The target is a glutaredoxin family protein from Exiguobacterium, with the sequence: MKITVYTSENCTFCKLQKEFMLEKGLNYTNVNIYESKEKFDAFKSEDGIGTPLTIVEKDNGEKVKIHGFNLLEIEKQLQLSDNN

The starting binder is a nanobody (VHH), with the sequence: EVQLQASGGGLVQAGGSLRLSCAASGRTFGLVLRAWFRQAPGKEREFVTAIFSNGKFTSYTDSVKGRFTISRDNAKNTVYLEMNSLKPEDTAVYYCATMQGGFDGRYYRPEEYEYWGQGTQVTVSS

Co-folded model of the target and the binder:
């Protein structure tokens, strides 16, 4: 499972999502959408409309997009109720 | 279903203080912030302040910075707004609101909020 989080600077919901991901021990790639044209274009290619945007690429090839900071959707898509 | 109950409004003289409360009940898991909006007569509802779900991050509109303080009591699922140095321009109905998910830069917009409390009147006389 590969997780990418598109963020921007001074984004409070992005900070909240990063804190949540760390608390849950989830590895992810952070992409700051304003660091380069390439990163902004990647965000738009994923239909980005605002930050944060979370892209989950599951091992079965399924791809899920979570728009905004939404705890219920993050827990559902990442199966966080599955307690090891 | 989430229910929000705002209270603590009243009439005060300019320079006075009030403390508003916003209690949440129902299915409160997943709510990402608690915000206060206000609406003066003939005006649109405007953002005042918010406290985010971690209880640490806050946001204030410029006109209330240094005068208003938002805080959260997690055990009571209640958010407080301490309003000091009140001015006649602070006169409004104050509304408590929340949402399950949000984008940065959009939580200032009332249309982004899913749940609203009934308002509580704050009147500041000159």
């Amino acid at each position: 499972m590969k997780i990418t989080v598109y963020t921007s600077e001074n984004c409070t919901f992005c900070k909240l999502q990063k804190e949540f991901m760390l608390e849950k021990g989830l590895n992810y790639t952070n992409v700051n959408i304003y660091e380069s044209k390439e990163k902004f274009d990647a965000f738009k290619s994923e239909d980005g409309i605002g930050t944060p945007l979370t892209i989950v690429e599951k091992d079965n090839g399924e791809k899920v997009k979570i728009h905004g900071f939404n705890l219920l959707e993050i827990e559902k898509q990442l199966q966080l109720s599955d307690n090891n | 279903e989430v229910q929000l109950q705002a209270s603590g409004g009243g009439l005060v003289q300019a320079g006075g203080s009030l403390r508003l409360s916003c209690a949440a009940s129902g299915r409160t898991f997943g709510l990402v912030l608690r915000a206060w909006f206000r609406q003066a007569p003939g005006k649109e509802r405007e953002f005042v302040t918010a406290i985010f779900s971690n209880g640490k991050f806050t946001s204030y509109t410029d006109s209330v910075k240094g005068r208003f303080t938002i805080s959260r009591d997690n055990a009571k699922n209640t958010v407080y707004l301490e309003m000091n140095s009140l001015k006649p321009e602070d006169t409004a109905v104050y509304y408590c609101a929340t949402m399950q998910g949000g984008f940065d830069g959009r939580y200032y917009r009332p249309e982004e909020y899913e749940y609203w409390g009934q308002g509580t009147q704050v009147t500041v006389s000159s």

The site includes target helix residues Thr12, Phe13, Lys15, Leu16 and Glu19, a loop running from Ile49 to Pro52, and a stretch from His67 to Glu75 that passes from strand through loop to helix. All three complementarity-determining regions (CDRs) of the binder reach it. Numbering is sequential along each chain and follows no antibody scheme.

All structures and outcomes here are computed, and none has been confirmed by experiment. Each variant carries one substitution in the binder and is compared with the baseline, the best design up to that point.

## Variant 1: Gly30Leu

Gly30, in CDR1, only grazes target Leu71 and Leu72. The Gly30Leu variant is predicted to bind less tightly than the baseline. It has no reliable bound pose, so its contacts are unknown. The loop may need the small size or backbone freedom of glycine, which is retained.

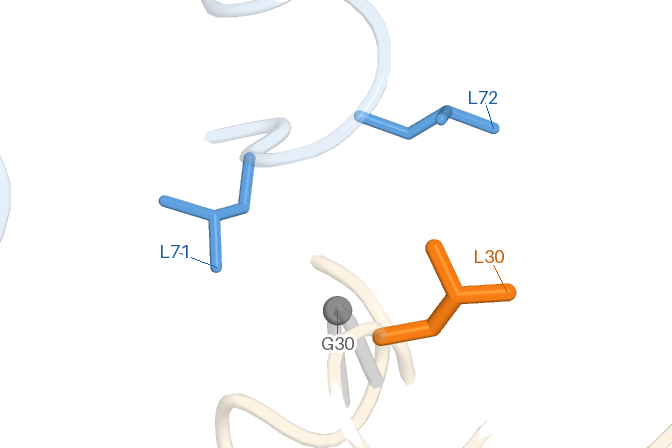
Gly30Leu is shown with the old residue in gray, the new side chain in orange, and target Leu71 and Leu72 in blue. Each close-up shows one of several predicted models, with close polar atoms joined by dashes; the description keeps to bonds found in a majority of the models.

## Variant 2: Phe52Tyr

Phe52, in CDR2, rests against target Thr12, Phe13 and Leu16. Versus the baseline, Phe52Tyr is predicted to bind worse, and the binder cannot be placed with confidence. Tyrosine adds only a hydroxyl, which suggests that this largely nonpolar patch lacks either room or a hydrogen-bond partner for it.

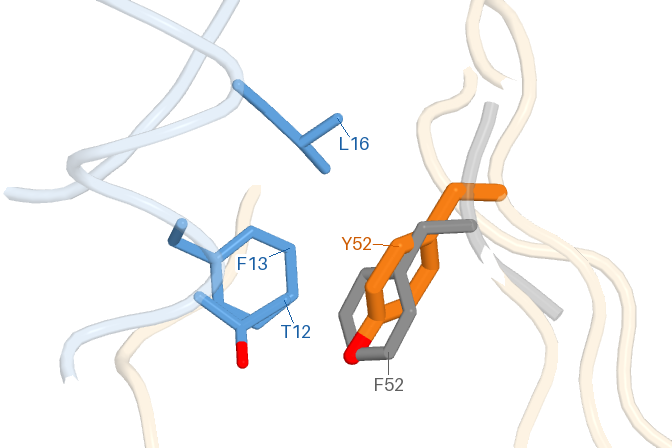
Phe52Tyr is shown with target Thr12, Phe13 and Leu16.

## Variant 3: Ser53Asn

Ser53, in CDR2, makes marginal contact with target Leu16 and Phe69. With Ser53Asn, the binder likely ranks alongside the baseline in predicted binding. Asparagine brushes the same residues and also target Leu71, but a small polar group seems to gain little from these hydrophobic neighbors. The baseline is unchanged.

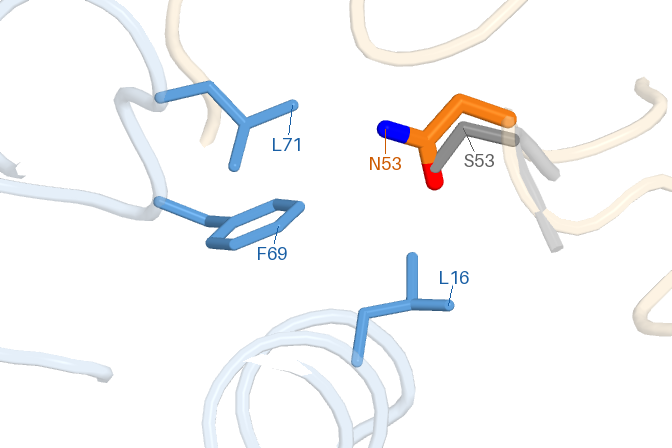
Ser53Asn is shown with target Leu16, Phe69 and Leu71.

## Variant 4: Phe52Ile

Phe52Ile puts a branched aliphatic side chain in place of the CDR2 ring that meets target Thr12, Phe13 and Leu16. If we introduce it, we see looser predicted binding. No dependable pose emerges. Hydrophobicity alone appears insufficient here, and the flat shape of phenylalanine may matter.

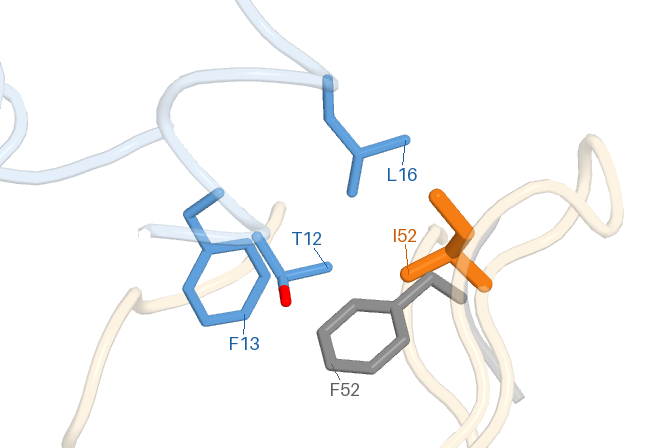
Phe52Ile is overlaid on the baseline pose, with target Thr12, Phe13 and Leu16.

## Variant 5: Ser53Tyr

Ser53Tyr places a large aromatic side chain where serine scarcely reaches target Leu16 and Phe69. The sequence containing it is predicted to bind more tightly and becomes the baseline.

Tyr53 packs against target Phe69 and Leu71, probably covering hydrophobic surface that neither serine nor asparagine can. Other binder residues adjust: Phe52 trades target Thr12 for Phe69, and Val32 loses its packing on target Phe13 and Phe69. In CDR3, Phe103 gains contact with target Thr51, and Asp104 with target Thr12.

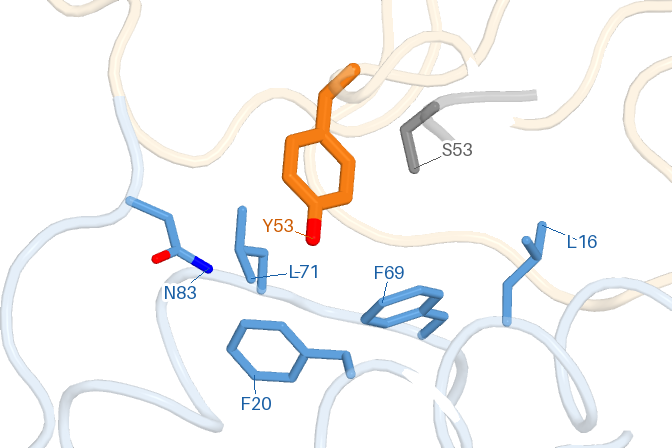
Ser53Tyr is shown with target Leu16, Phe20, Phe69, Leu71 and Asn83.

## Variant 6: Arg106Ile

Arg106, in CDR3, forms a hydrogen bond to the backbone of target Ile49. The Arg106Ile variant is predicted to bind far less tightly than the baseline, which now carries Tyr53. Its placement on the target is uncertain. An isoleucine side chain is short and cannot donate a hydrogen bond, so loss of this link is a plausible cause.

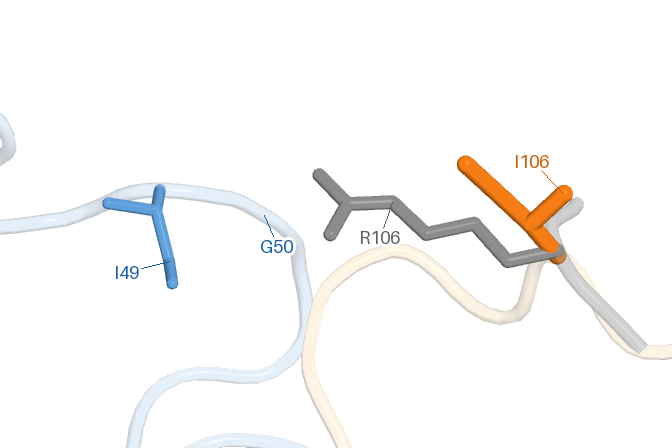
Arg106Ile is overlaid on the baseline pose, with target Ile49 and Gly50.

## Variant 7: Arg106Glu

Arg106Glu reverses the charge of the same residue, the binder's link to the backbone of target Ile49. Versus the baseline, it is predicted to bind worse. Glu106 makes no persistent contact with the target. Like isoleucine, charged glutamate has no side-chain donor for a backbone carbonyl, so the position probably needs more than polarity alone. Arg106 stays.

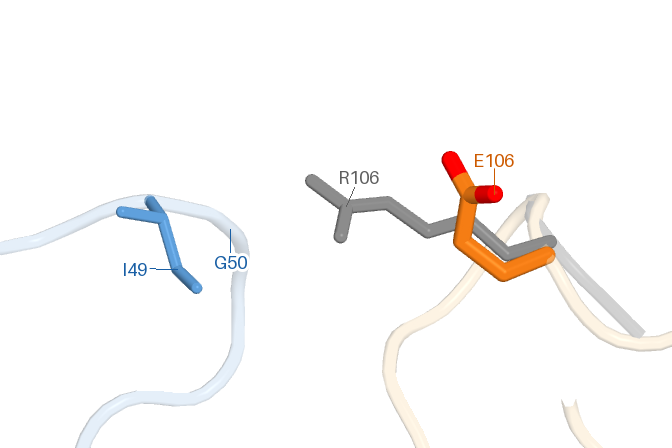
Arg106Glu is shown with target Ile49 and Gly50.

## Variant 8: Phe52Tyr alongside Tyr53

With Tyr53 beside it, binder Phe52 lies against target Phe13, Leu16 and Phe69. With Phe52Tyr, the binder likely ranks far below the baseline in predicted binding. Again there is no trustworthy pose, suggesting that the altered surroundings still do not accommodate a hydroxyl at the tip of the ring.

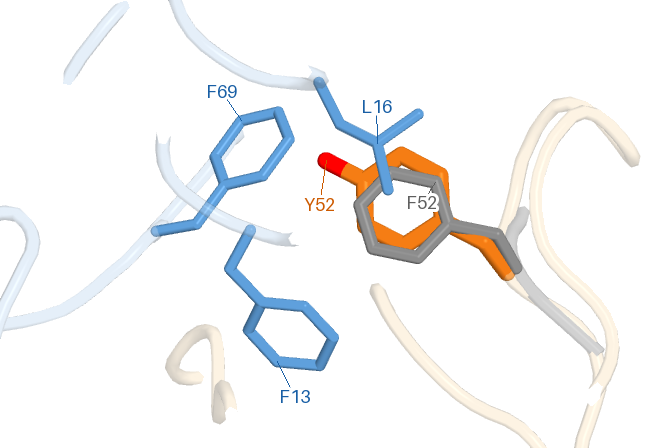
Phe52Tyr is overlaid on the baseline pose, with target Phe13, Leu16 and Phe69.

## Variant 9: Phe52Leu

Phe52Leu keeps a hydrophobic residue at the position facing target Phe13, Leu16 and Phe69, but removes the ring. Introducing it gives much looser predicted binding, with no well-defined complex. Taken with tyrosine and isoleucine, this points to a close fit for an unsubstituted aromatic ring. Phe52 is retained.

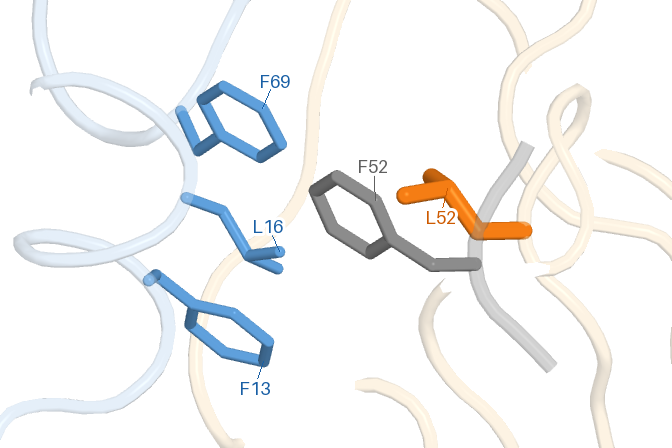
Phe52Leu is shown with target Phe13, Leu16 and Phe69.

## Variant 10: Val32Ala

Val32, in CDR1, sits against target Leu71 in the current baseline. The sequence containing Val32Ala is predicted to bind much more loosely, and its contacts cannot be assigned reliably. Trimming valine to a methyl group may leave a gap in the hydrophobic part of the interface.

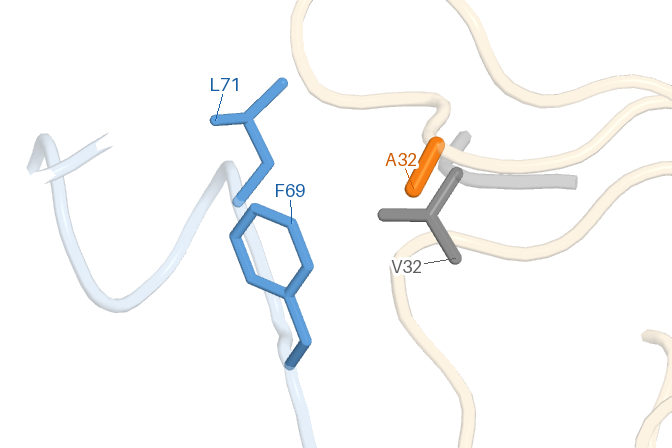
Val32Ala is shown with target Phe69 and Leu71.

## Variant 11: Phe103Gly

Phe103, in CDR3, contacts target Ile49, Gly50 and Thr51 in one segment and His67 and Gly68 in another. The Phe103Gly variant is predicted to bind far less tightly than the baseline, and no convincing pose is found. The target glycines probably let a ring lie close to the backbone. Removing it would empty that space and could also loosen CDR3.

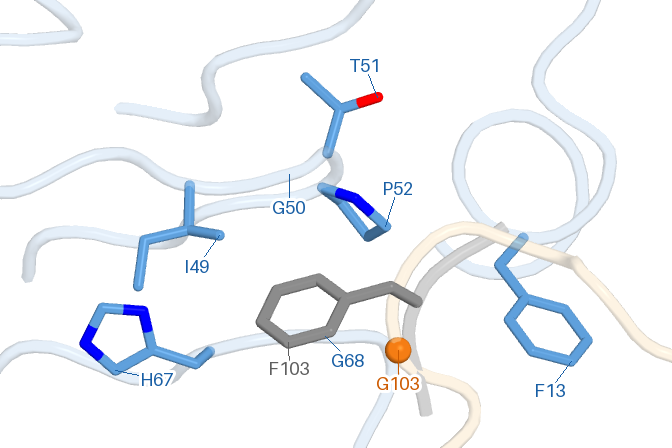
Phe103Gly is shown with target Phe13, Ile49, Gly50, Thr51, Pro52, His67 and Gly68.

## Variant 12: Gly102Glu

Gly102, in CDR3, pairs with target Phe69 through a hydrogen bond between their backbones. Versus the baseline, Gly102Glu is predicted to bind far worse. The bound arrangement is unresolved. Backbone pairing brings the chains close together, likely leaving little room for a side chain.

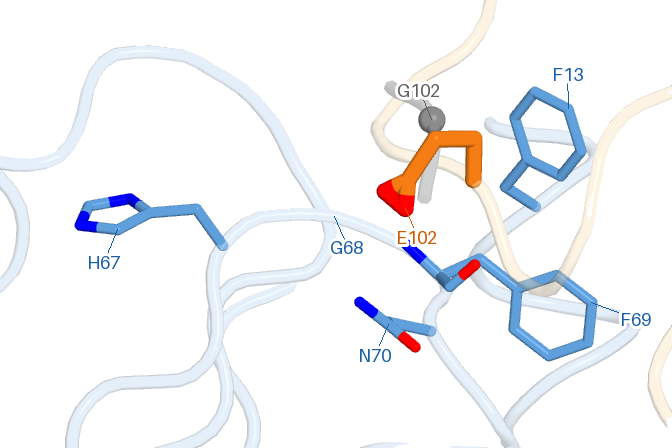
Gly102Glu is shown with target Phe13, His67, Gly68, Phe69 and Asn70.

## Variant 13: Gly101Asn

Gly101, the preceding residue in CDR3, lightly touches target Phe69 and Asn70. With Gly101Asn, the binder likely ranks far above the baseline in predicted binding. The substitution is carried forward with Tyr53.

Asn101 forms a hydrogen bond to the backbone of target His67, which may secure the loop beside the pairing made by binder Gly102. Binder Val32 regains target Phe13 and Phe69, while binder Phe52 returns from target Phe69 to Thr12. In CDR3, Phe103 loses its packing on target Thr51, and Asp104 loses its hydrogen bond to the target Thr12 backbone. The gain may reflect this resettling as well as the new bond.

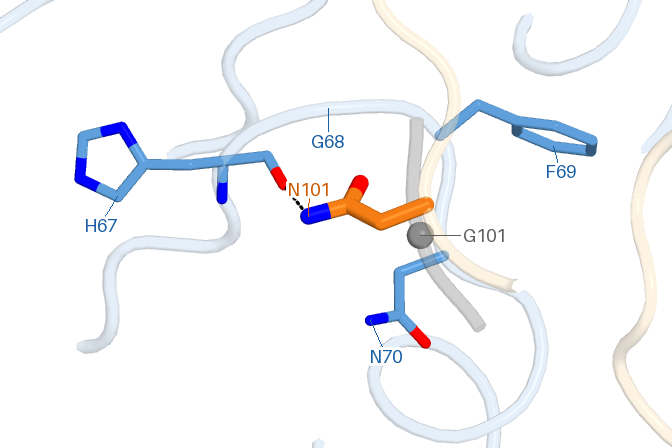
Gly101Asn is shown with target His67, Gly68, Phe69 and Asn70.

## Variant 14: Gly102His

Gly102His adds an imidazole ring to the binder residue whose backbone pairs with target Phe69. If we introduce it, we see far looser predicted binding than for the new baseline. The binder has no reliable placement. Since histidine and glutamate differ chemically yet fare alike, crowding or a backbone shape suited to glycine is the likelier explanation.

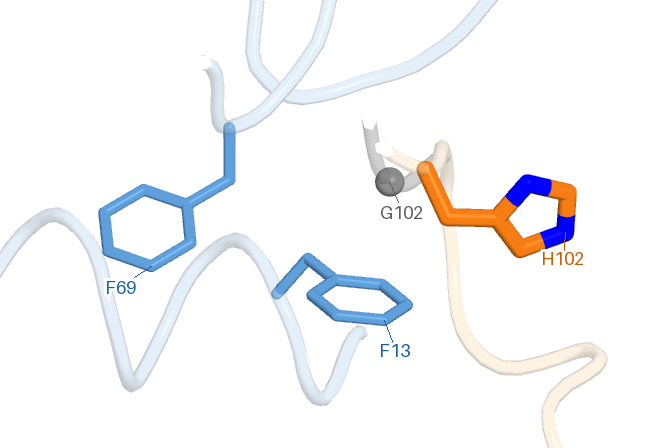
Gly102His is shown with target Phe13 and Phe69.

## Variant 15: Phe57Tyr

Phe57, in CDR2, lies along the target helix at Thr12, Lys15 and Leu16. The sequence containing Phe57Tyr is predicted to bind more tightly, and Tyr57 joins Tyr53 and Asn101 in the baseline.

Tyr57 keeps the helix contacts and adds both packing and a hydrogen bond with target Glu19. Binder Asn101 also settles against target Asn70. The same exchange is unfavorable at position 52, and the difference is probably that here the hydroxyl has a carboxylate within reach.

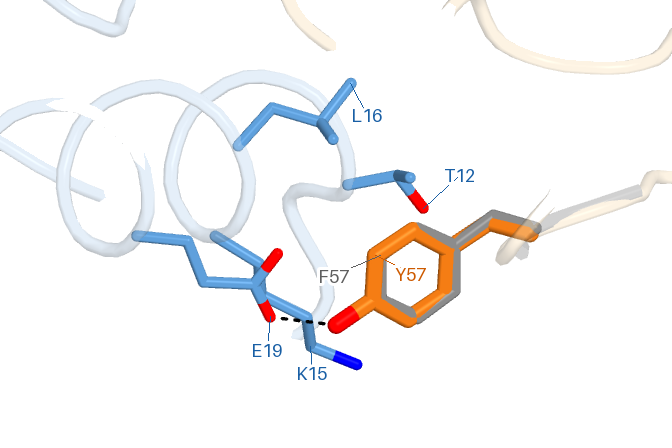
Phe57Tyr is shown with target Thr12, Lys15, Leu16 and Glu19.

## Variant 16: Tyr57Leu

Binder Tyr57 covers target Thr12, Lys15, Leu16 and Glu19 and is hydrogen-bonded to the last of these. The Tyr57Leu variant is predicted to bind less tightly than the baseline.

Leu57 reaches only target Thr12 and Leu16. Binder Asn54 gains contact with target Leu16 as binder Tyr53 loses it, and a salt bridge between binder Lys56 and target Glu19 disappears. Leucine seems able to serve the nonpolar part of the helix surface but not its charged edge.

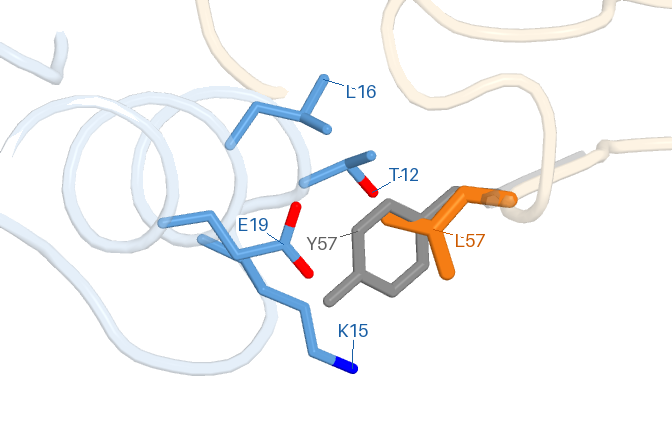
Tyr57Leu is shown with target Thr12, Lys15, Leu16 and Glu19.

## Variant 17: Phe103Gly alongside Tyr57 and Asn101

Binder Phe103 now rests on target Ile49, Gly50, His67 and Gly68. Versus the baseline, Phe103Gly is predicted to bind far worse.

Gly103 merely skims target Thr51, Pro52, Gly68 and Phe69. Binder Asp104 loses a hydrogen bond to target Ser8 and its packing on target Cys11, while binder Tyr57 loses target Thr12. The ring therefore appears to help position other residues as well as making its own contacts.

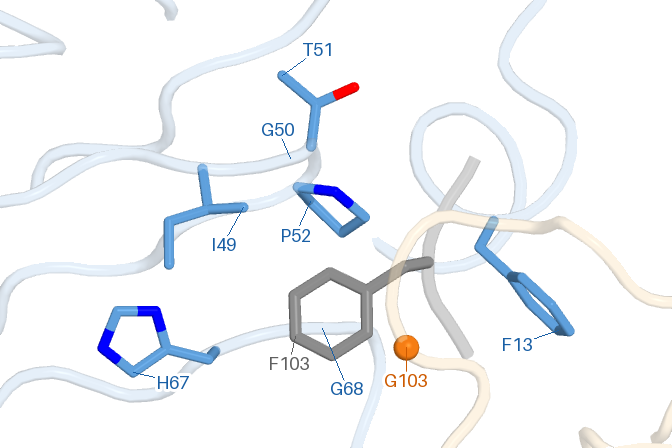
Phe103Gly is shown with target Phe13, Ile49 to Pro52, His67 and Gly68.

## Variant 18: Gln100Thr

Gln100, in CDR3, has only glancing contact with target Phe69, Asn70, Leu71 and Leu72. With Gln100Thr, the binder likely ranks above the baseline in predicted binding, and the substitution is kept. Thr100 remains in light contact with target Phe69, Asn70 and Leu71 and no longer reaches Leu72. These contacts do not explain the improvement.

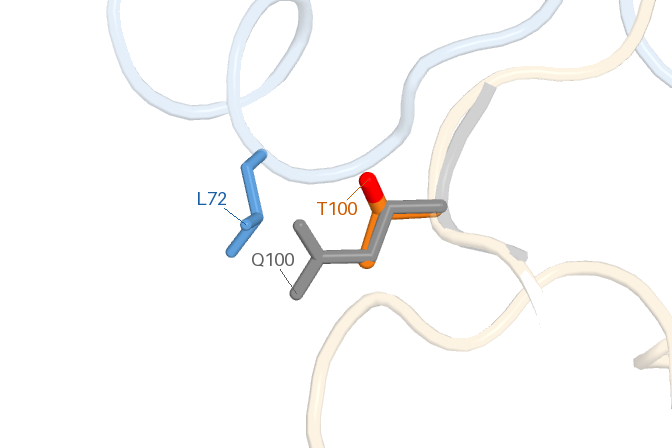
Gln100Thr is shown with target Leu72.

## Variant 19: Tyr57Leu alongside Thr100

Binder Tyr57 still spans target Thr12, Lys15, Leu16 and Glu19, with its hydrogen bond to Glu19 intact. Introducing Tyr57Leu gives looser predicted binding, so tyrosine stays. Leu57 again holds only target Thr12 and Leu16, binder Tyr53 loses target Leu16, and binder Lys56 loses its salt bridge to target Glu19. The repetition suggests that Tyr57 supports its CDR2 neighbors.

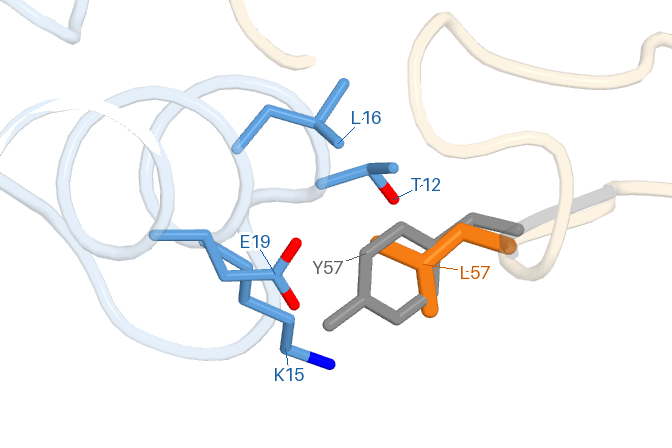
Tyr57Leu is shown with target Thr12, Lys15, Leu16 and Glu19.

## The resulting design

The best design overall carries Ser53Tyr, Phe57Tyr, Gln100Thr and Gly101Asn. It is predicted to bind far better than the starting nanobody, and its interface is modelled with confidence.

Its sequence is: EVQLQASGGGLVQAGGSLRLSCAASGRTFGLVLRAWFRQAPGKEREFVTAIFYNGKYTSYTDSVKGRFTISRDNAKNTVYLEMNSLKPEDTAVYYCATMTNGFDGRYYRPEEYEYWGQGTQVTVSS

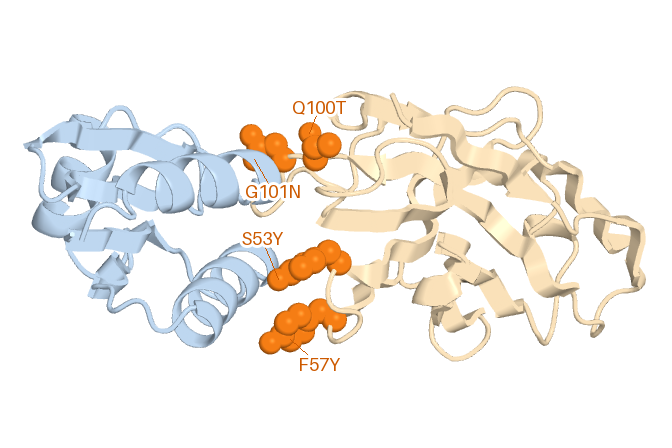
The whole complex is shown with the target in pale blue, the binder in pale orange, and the side chains that differ from the start as orange spheres.

## What the predictions favor against this target

Over the hydrophobic surface of target Phe13, Leu16, Phe69 and Leu71, the predictions favor closely fitted side chains: valine rather than alanine at binder position 32, phenylalanine at 52 and tyrosine rather than a small polar residue at 53. Where that surface meets target Lys15 and Glu19, they favor tyrosine at 57, which offers both a ring and a hydrogen-bond donor.

Along the target backbone near Ile49 and from His67 to Phe69, they favor a CDR3 that approaches closely and forms hydrogen bonds. This means asparagine at 101, which in the final model bonds to the backbones of target His67 and Phe69, glycine at 102, phenylalanine at 103 and a long donor such as arginine at 106. Threonine is preferred to glutamine at 100, for unclear reasons. Binder Phe29, Leu33, Lys56 and Asp104 also contact the target, but no variant tests them.

The changes to avoid, on these predictions, are a hydroxyl or an aliphatic replacement at 52, smaller side chains at 32, 57 or 103, leucine at 30, added bulk at 102, and loss of the donor at 106.